# Varying a nanobody against a blue copper protein-like target

The surface this nanobody covers is rich in leucine. It belongs to a blue copper protein-like target from Solanales, where largely hydrophobic loops sit beside a helical stretch carrying an aspartate.

Target sequence: MASSSTTKFLCLFLILGLASPSLATEHVVGDLLGWNLLVDFNAWASARVFKVGDTLRFNYLPLVHNVVRLPNEASLLNCITDTKLFIDGSGSTSFALNQIGDFYFCSSLFTDCLLNLKMKVSVVA

Starting nanobody: QVQLVESGGGLVQAGGSLRLSCVVSGSVLIVIDMGWYRQAPGKQRELVAAIALSGRTYYVDSVKGRFTISKDNAKKTVYLQMNSLKPEDTADYFCNLRYYNGLIFNVWGQGTQVTVSS

Predicted starting complex, target first:
């Protein structure tokens, strides 16, 4: 039978687990408007702090937009999408921010990236 | 049935100007974007300018500073103002609309010819 000390340790682990910054914050990209040509995603991203362990949720109409991860800022600025590291077109894309550093996203469909359906995310500890 | 009708093409001397118009007819639930493309004889159709519903624009490098895309939502019309025209701008110009009406559609106009003489 768990002793009083064992119960206290379990409560402490639960409290510390709950009291830690959320183990993962899910950021809904573009909030209610989603991933589209209406939102300024540089402004959206700049208003937020992204931490390792967080996730990004992209909501969009399939076949209208997609989510592509690019390797560097030059690829994002110039919309060079043939170097992509990741692609999903399902309409609801979840991406784990598993490292400190910069992540680059765009939609590679049609003229989306050229029309600035793109985003840079800077992740901190 | 959604249709695009271009107008405003014609023959113009180098250095001149033309304004192309593209009128959208029919019921459109959601406009995604619109654009102007061009095709010279023996060449592939290339993007010239695009405009998102938000008003964001894109221009191919060869027309930056000379061409301006704009829209009038009330008139369901997209314009391409073409200034400082060059013989290299000679082509058929096509309007494109990407839209949602329960499904996703990508439609083209019939085109309007622009000829720039030296």
């Amino acid at each position: 039978m768990a002793s009083s000390s064992t119960t206290k340790f379990l409560c402490l682990f639960l409290i510390l687990g709950l009291a830690s910054p959320s183990l993962a914050t899910e950021h809904v990209v573009g909030d209610l408007l989603g991933w589209n040509l209406l939102v300024d995603f540089n402004a959206w991203a700049s208003a937020r702090v992204f931490k390792v362990g967080d996730t990004l949720r992209f909501n969009y109409l399939p076949l209208v937009h997609n989510v592509v991860r690019l390797p560097n800022e030059a690829s994002l600025l110039n919309c060079i999408t043939d170097t992509k590291l990741f692609i999903d077109g399902s309409g609801s894309t979840s991406f784990a921010l598993n490292q400190i550093g910069d992540f680059y996203f765009c939609s590679s469909l049609f003229t989306d990236c050229l029309l600035n359906l793109k985003m840079k995310v800077s992740v901190v500890a | 049935q959604v249709q695009l009708v271009e107008s405003g093409g014609g023959l113009v001397q180098a250095g001149g100007s033309l304004r192309l118009s593209c009128v959208v007819s029919g019921s459109v639930l959601i406009v995604i974007d619109m654009g102007w493309y061009r095709q010279a004889p023996g060449k592939q159709r290339e993007l010239v300018a695009a405009i998102a519903l938000s008003g964001r624009t894109y221009y191919v490098d060869s027309v930056k500073g000379r061409f301006t895309i704009s829209k009038d939502n009330a008139k369901k019309t997209v314009y391409l103002q073409m200034n400082s025209l060059k013989p290299e701008d000679t082509a058929d110009y096509f309007c494109n609309l990407r839209y949602y009406n329960g499904l996703i559609f990508n439609v083209w106009g019939q085109g309007t010819q622009v000829t720039v003489s030296s």

Nothing here has been made or tested; all structures and binding effects are predicted. Each step mutates the current lead, the best design so far. Numbering is sequential along each chain, not an antibody scheme.

## Step 1: isoleucine 104 to phenylalanine

Phenylalanine at this CDR3 position improves predicted binding and is carried forward. Ile104 lies against the target's Leu63 and Val64, while Phe104 keeps Val64 and trades Leu63 for Phe110. Pairing aromatic rings may explain the gain.

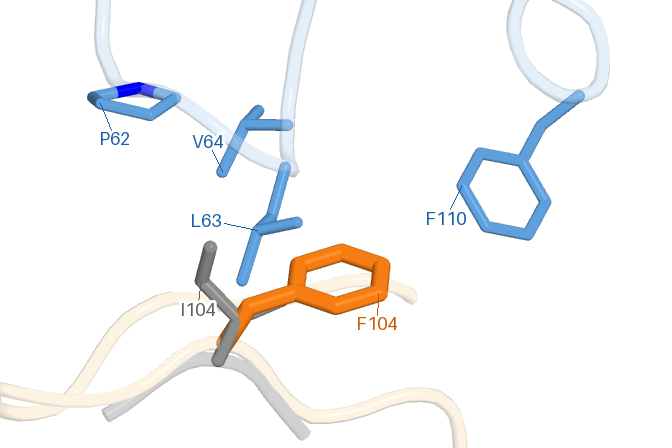
Isoleucine 104 (gray) to phenylalanine (orange), with target Leu63, Val64 and Phe110 in blue. These views use one predicted model apiece and draw its polar contacts as dashes; only those that persist from model to model count as bonds in the text.

## Step 2: arginine 56 to glycine, tyrosine 58 to asparagine

In the prediction, this CDR2 double mutant looks like a big step backward. In the current lead, Arg56 hydrogen-bonds to the target backbone at Leu37, Val39 and Asn116, and Tyr58 rests on Leu114. The mutant cannot be placed reliably, and neither mutation can be blamed individually.

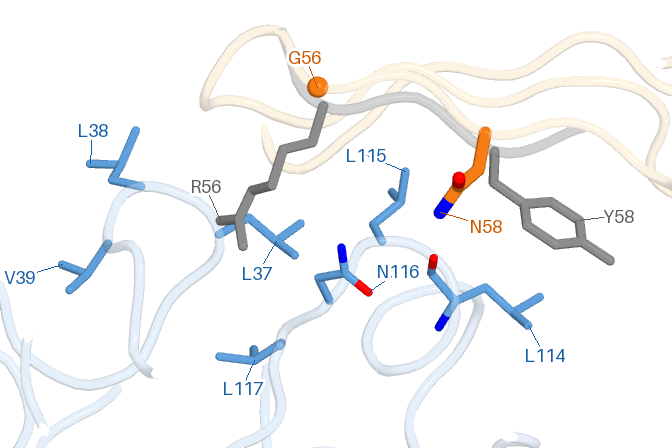
Arginine 56 to glycine and tyrosine 58 to asparagine, overlaid on the earlier pose near target Leu37, Val39, Leu114 and Asn116.

## Step 3: arginine 98 to valine

With valine here in CDR3, expect a large loss of affinity. Arg98 forms a salt bridge with the target's Asp112, lies against Phe110 and hydrogen-bonds to the Val64 backbone. Valine lacks both the reach and the charge, which probably explains why no dependable pose emerges.

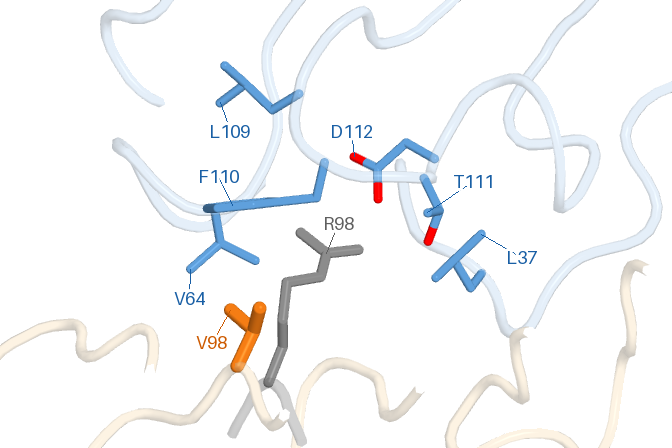
Arginine 98 to valine, with target Val64, Phe110 and Asp112.

## Step 4: serine 54 to alanine, tyrosine 58 to arginine

Computed binding is far weaker for this CDR2 pair. Alanine lacks the hydroxyl that Ser54 can offer the target's Leu37 backbone, and arginine puts a charge where Tyr58 meets Leu114. Either could hurt, but the mutant's placement is too uncertain to tell.

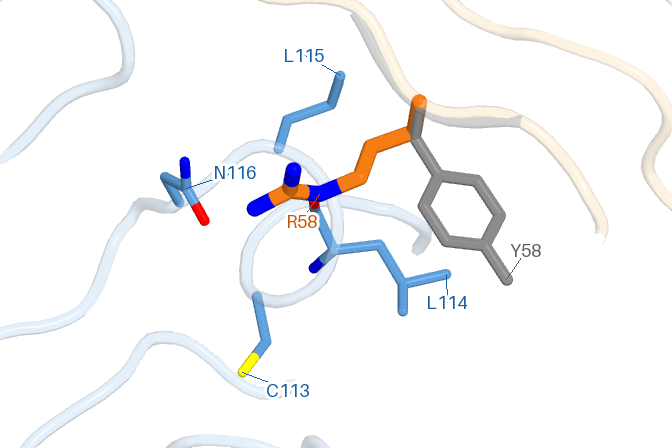
Tyrosine 58 to arginine, overlaid on the earlier pose near target Leu114 and Leu115.

## Step 5: alanine 50 to glycine

Against the current lead, the computed outcome for Gly50 is strongly negative. Ala50 in CDR2 touches the target's Leu115, and without its methyl group no convincing complex appears. Lost packing or a looser backbone could be responsible.

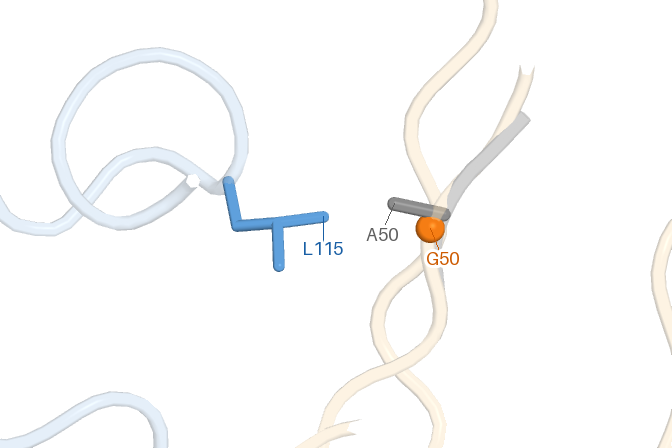
Alanine 50 to glycine, with target Leu115.

## Step 6: tyrosine 58 to serine

Serine at 58 greatly weakens predicted binding. Tyrosine's ring covers the target's Leu114, whereas the serine variant has no trustworthy pose. This isolated mutation suggests that Tyr58 matters in its own right.

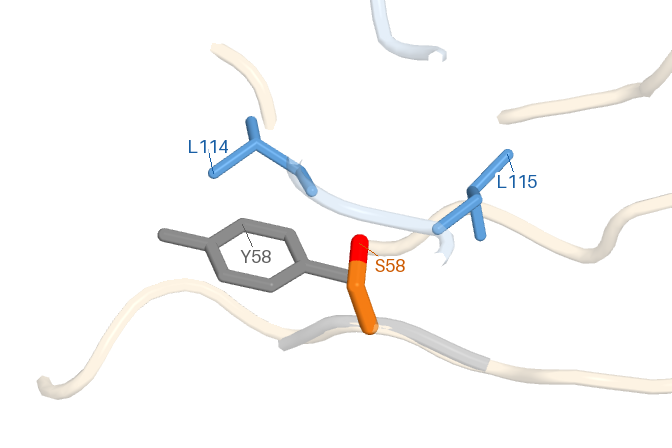
Tyrosine 58 to serine, overlaid on the earlier pose near target Leu114 and Leu115.

## Step 7: serine 54 to threonine

The Thr54 mutant looks like an improvement in the model, and it joins Phe104 in the current lead. Serine's hydrogen bond to the target's Leu37 backbone gives way to packing against Leu38, plausibly through threonine's extra methyl group.

The neighbors shift too. Binder Ala52 leaves target Leu37 and Leu115, while binder Arg56 loses its Val39 hydrogen bond and settles against Leu115 and Asn116.

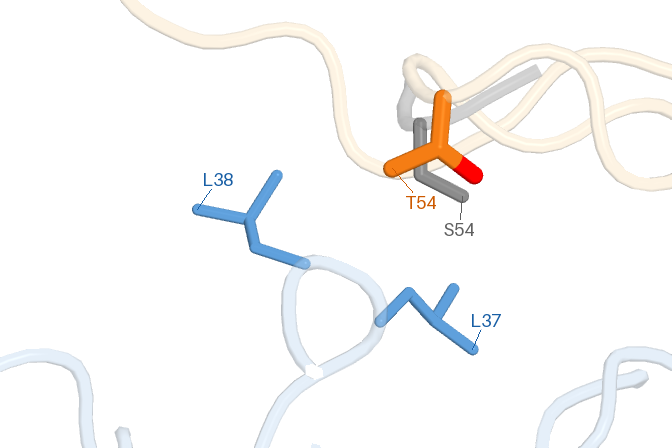
Serine 54 to threonine, with target Leu37 and Leu38.

## Step 8: tyrosine 58 to valine

After the switch to Val58, predicted affinity falls sharply. Valine still meets the target's Leu114 and adds Leu115, so the contacts alone do not explain the loss.

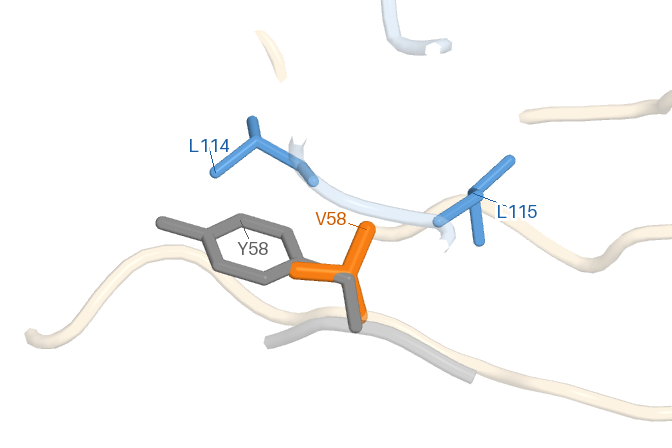
Tyrosine 58 to valine, with target Leu114 and Leu115.

## Step 9: arginine 56 to tyrosine, phenylalanine 104 to histidine

Computed binding is tighter with Tyr56 and His104, and both are carried forward. Tyrosine lies against the target's Leu115 and Asn116, as arginine does. Histidine keeps a ring against Val64 and Phe110, and its polar nitrogen allows a new hydrogen bond to the Leu63 backbone. That bond may help, but the two mutations' effects cannot be separated.

The gain comes despite binder Asp33 now sitting near the similarly charged target Asp112.

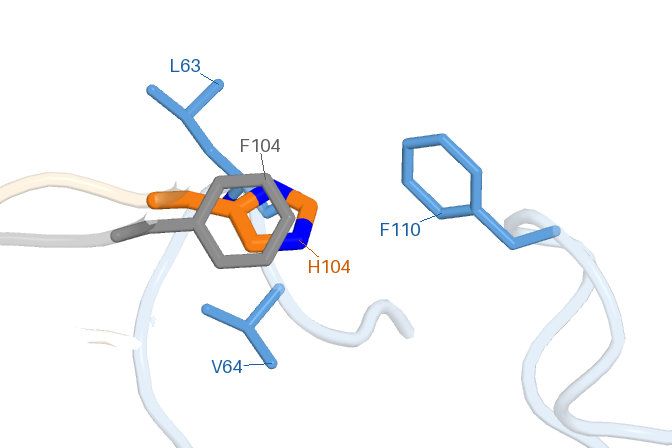
Phenylalanine 104 to histidine, with target Leu63, Val64 and Phe110.

## Step 10: arginine 98 to aspartate, tyrosine 100 to histidine

For this CDR3 pair, the computed result is heavily negative. Aspartate replaces the salt-bridge partner of the target's Asp112 with a like charge, and histidine offers a more polar ring where Tyr100 meets Leu61. Repulsion is plausible, though the pose is unresolved and neither mutation is tried alone.

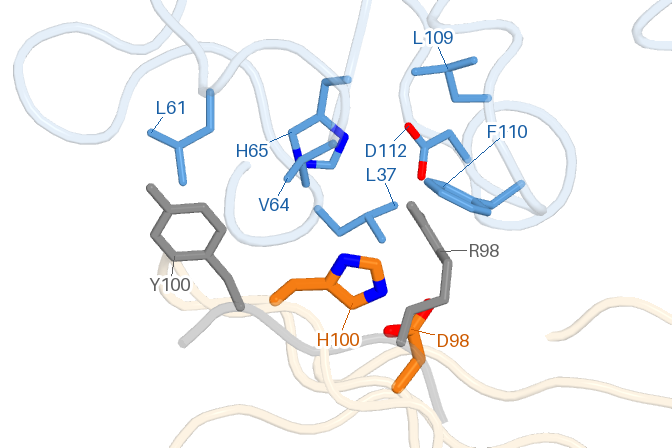
Arginine 98 to aspartate and tyrosine 100 to histidine, with target Leu61, Phe110 and Asp112.

## Step 11: alanine 50 to glutamine

Glutamine at 50 leaves predicted binding much weaker. Alanine fits against the target's Leu115, while the longer, polar replacement yields no reliable arrangement. Together with the glycine result, this suggests a snug space suited to a methyl group.

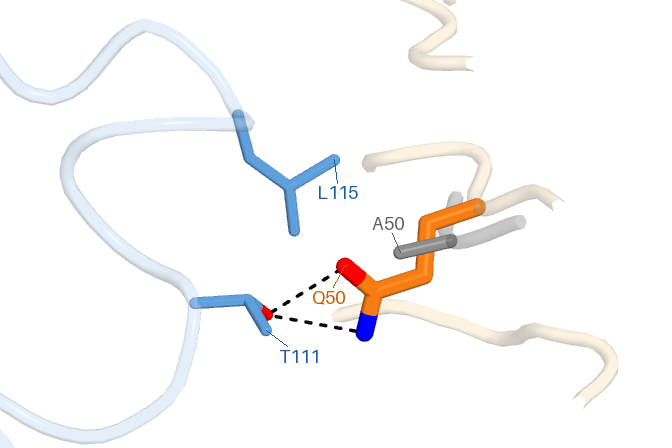
Alanine 50 to glutamine, with target Thr111 and Leu115.

## Step 12: tyrosine 58 to glycine

As modelled, the Gly58 mutant looks like a step backward. With the ring gone, it only grazes the target's Leu114 and Leu115. Framework Leu47 picks up Leu114, but binder Ile32 and Tyr100 lose target Val64 and Leu61, respectively. Why glycine costs less than serine or valine is unclear.

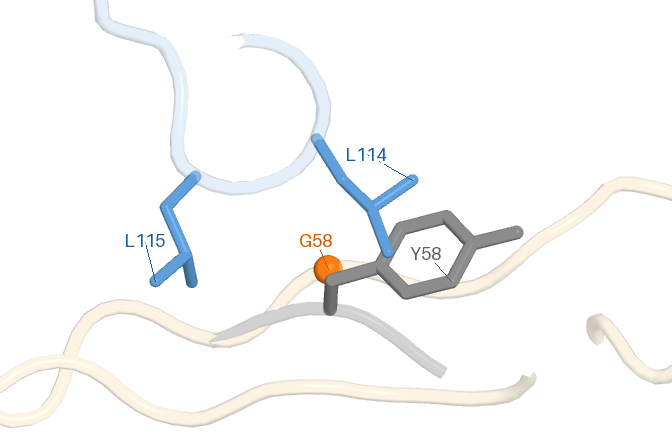
Tyrosine 58 to glycine, with target Leu114 and Leu115.

## Step 13: tyrosine 58 to leucine

With Leu58, the binder is expected to lose much of its affinity. Leucine might seem a natural partner for the target's Leu114, yet no well-defined complex results. Tyrosine's flat ring or hydroxyl may supply something that hydrophobicity alone does not.

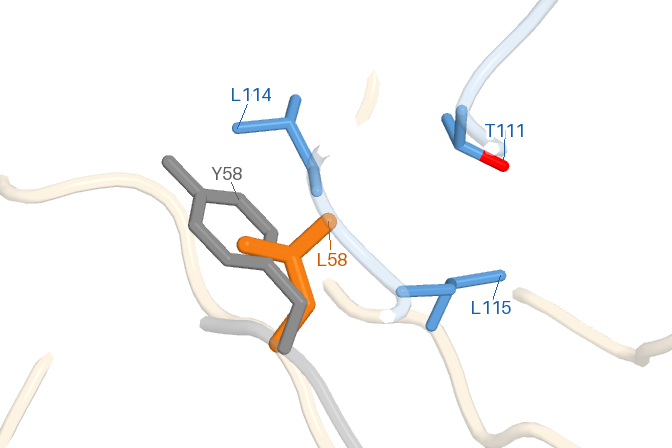
Tyrosine 58 to leucine, with target Thr111, Leu114 and Leu115.

## Step 14: arginine 98 to isoleucine

Ile98 gives far weaker computed binding. Like valine, it can neither pair with the target's Asp112 nor replace arginine's hydrogen bond to the Val64 backbone, and its pose is similarly uncertain. Nonpolar bulk appears to be a poor substitute.

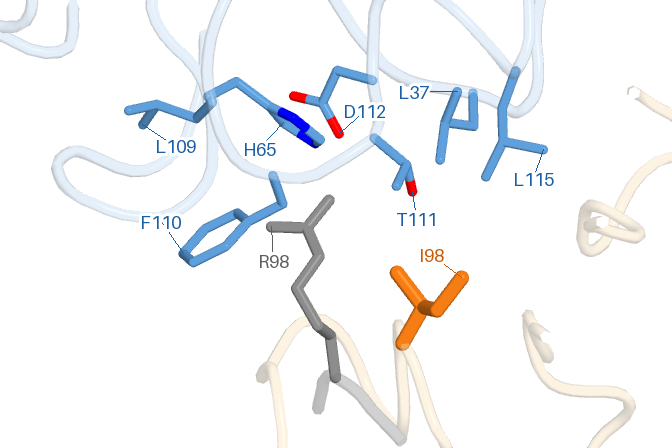
Arginine 98 to isoleucine, with target Phe110 and Asp112.

## Step 15: threonine 54 to lysine

Compared with the current lead, Lys54 comes out negative for predicted binding. Both side chains touch the target's Leu38, so the contacts leave the cause open. A long, charged residue may suit that leucine less well than compact threonine.

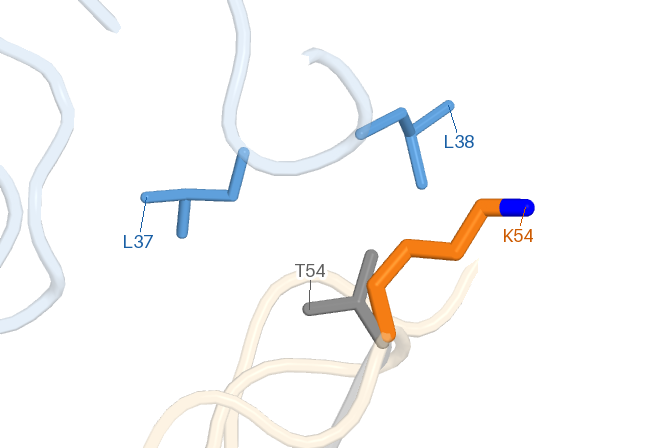
Threonine 54 to lysine, with target Leu37 and Leu38.

## Step 16: tyrosine 100 to leucine

Leucine at 100 leaves predicted binding about unchanged, so the current lead keeps tyrosine. Either residue rests against the target's Leu61, suggesting that a ring is optional here. Binder Ile32 loses target Val64, and binder Asp33 loses a hydrogen bond to target Thr111, without an evident net cost.

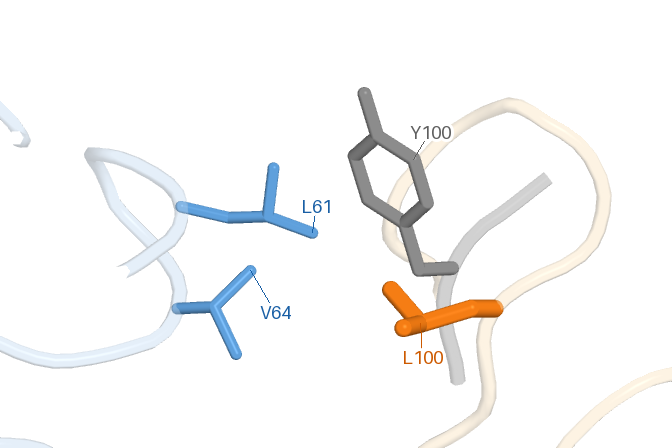
Tyrosine 100 to leucine, with target Leu61 and Val64.

## The best design

The step 9 design ranks highest, with far better predicted binding than the start and a confidently modelled interface. It carries serine 54 to threonine, arginine 56 to tyrosine and isoleucine 104 to histidine, by way of phenylalanine.

Final nanobody: QVQLVESGGGLVQAGGSLRLSCVVSGSVLIVIDMGWYRQAPGKQRELVAAIALTGYTYYVDSVKGRFTISKDNAKKTVYLQMNSLKPEDTADYFCNLRYYNGLHFNVWGQGTQVTVSS

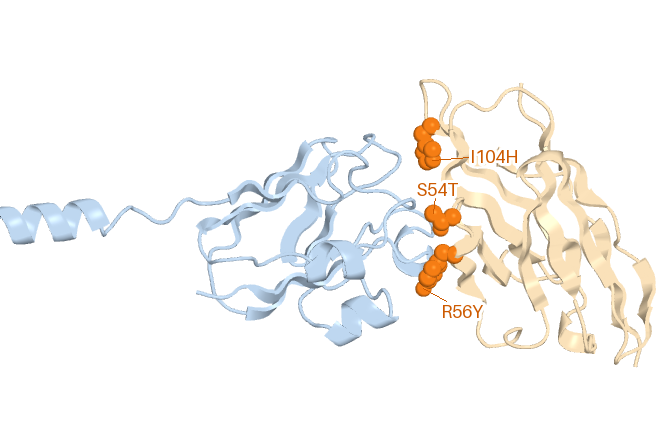
The whole final complex, with the target pale blue, the binder pale orange and side chains that differ from the start as orange spheres.

## What this target wants

The predictions favor three binder anchors: arginine at 98 to reach the target's Asp112, Phe110 and Val64 backbone, tyrosine at 58 against Leu114, and alanine at 50 against Leu115.

Around them, they favor compact threonine at 54 beside the target's Leu38 and a ring at 104 against Val64 and Phe110, with histidine there doing best in combination with tyrosine at 56. Position 100 accepts tyrosine or leucine against target Leu61.

They argue against removing the positive charge at 98, shrinking or enlarging 50, placing lysine at 54, or exchanging Tyr58 for a small or aliphatic residue. Even on this leucine-rich surface, shape and well-placed polar groups appear to matter alongside hydrophobicity.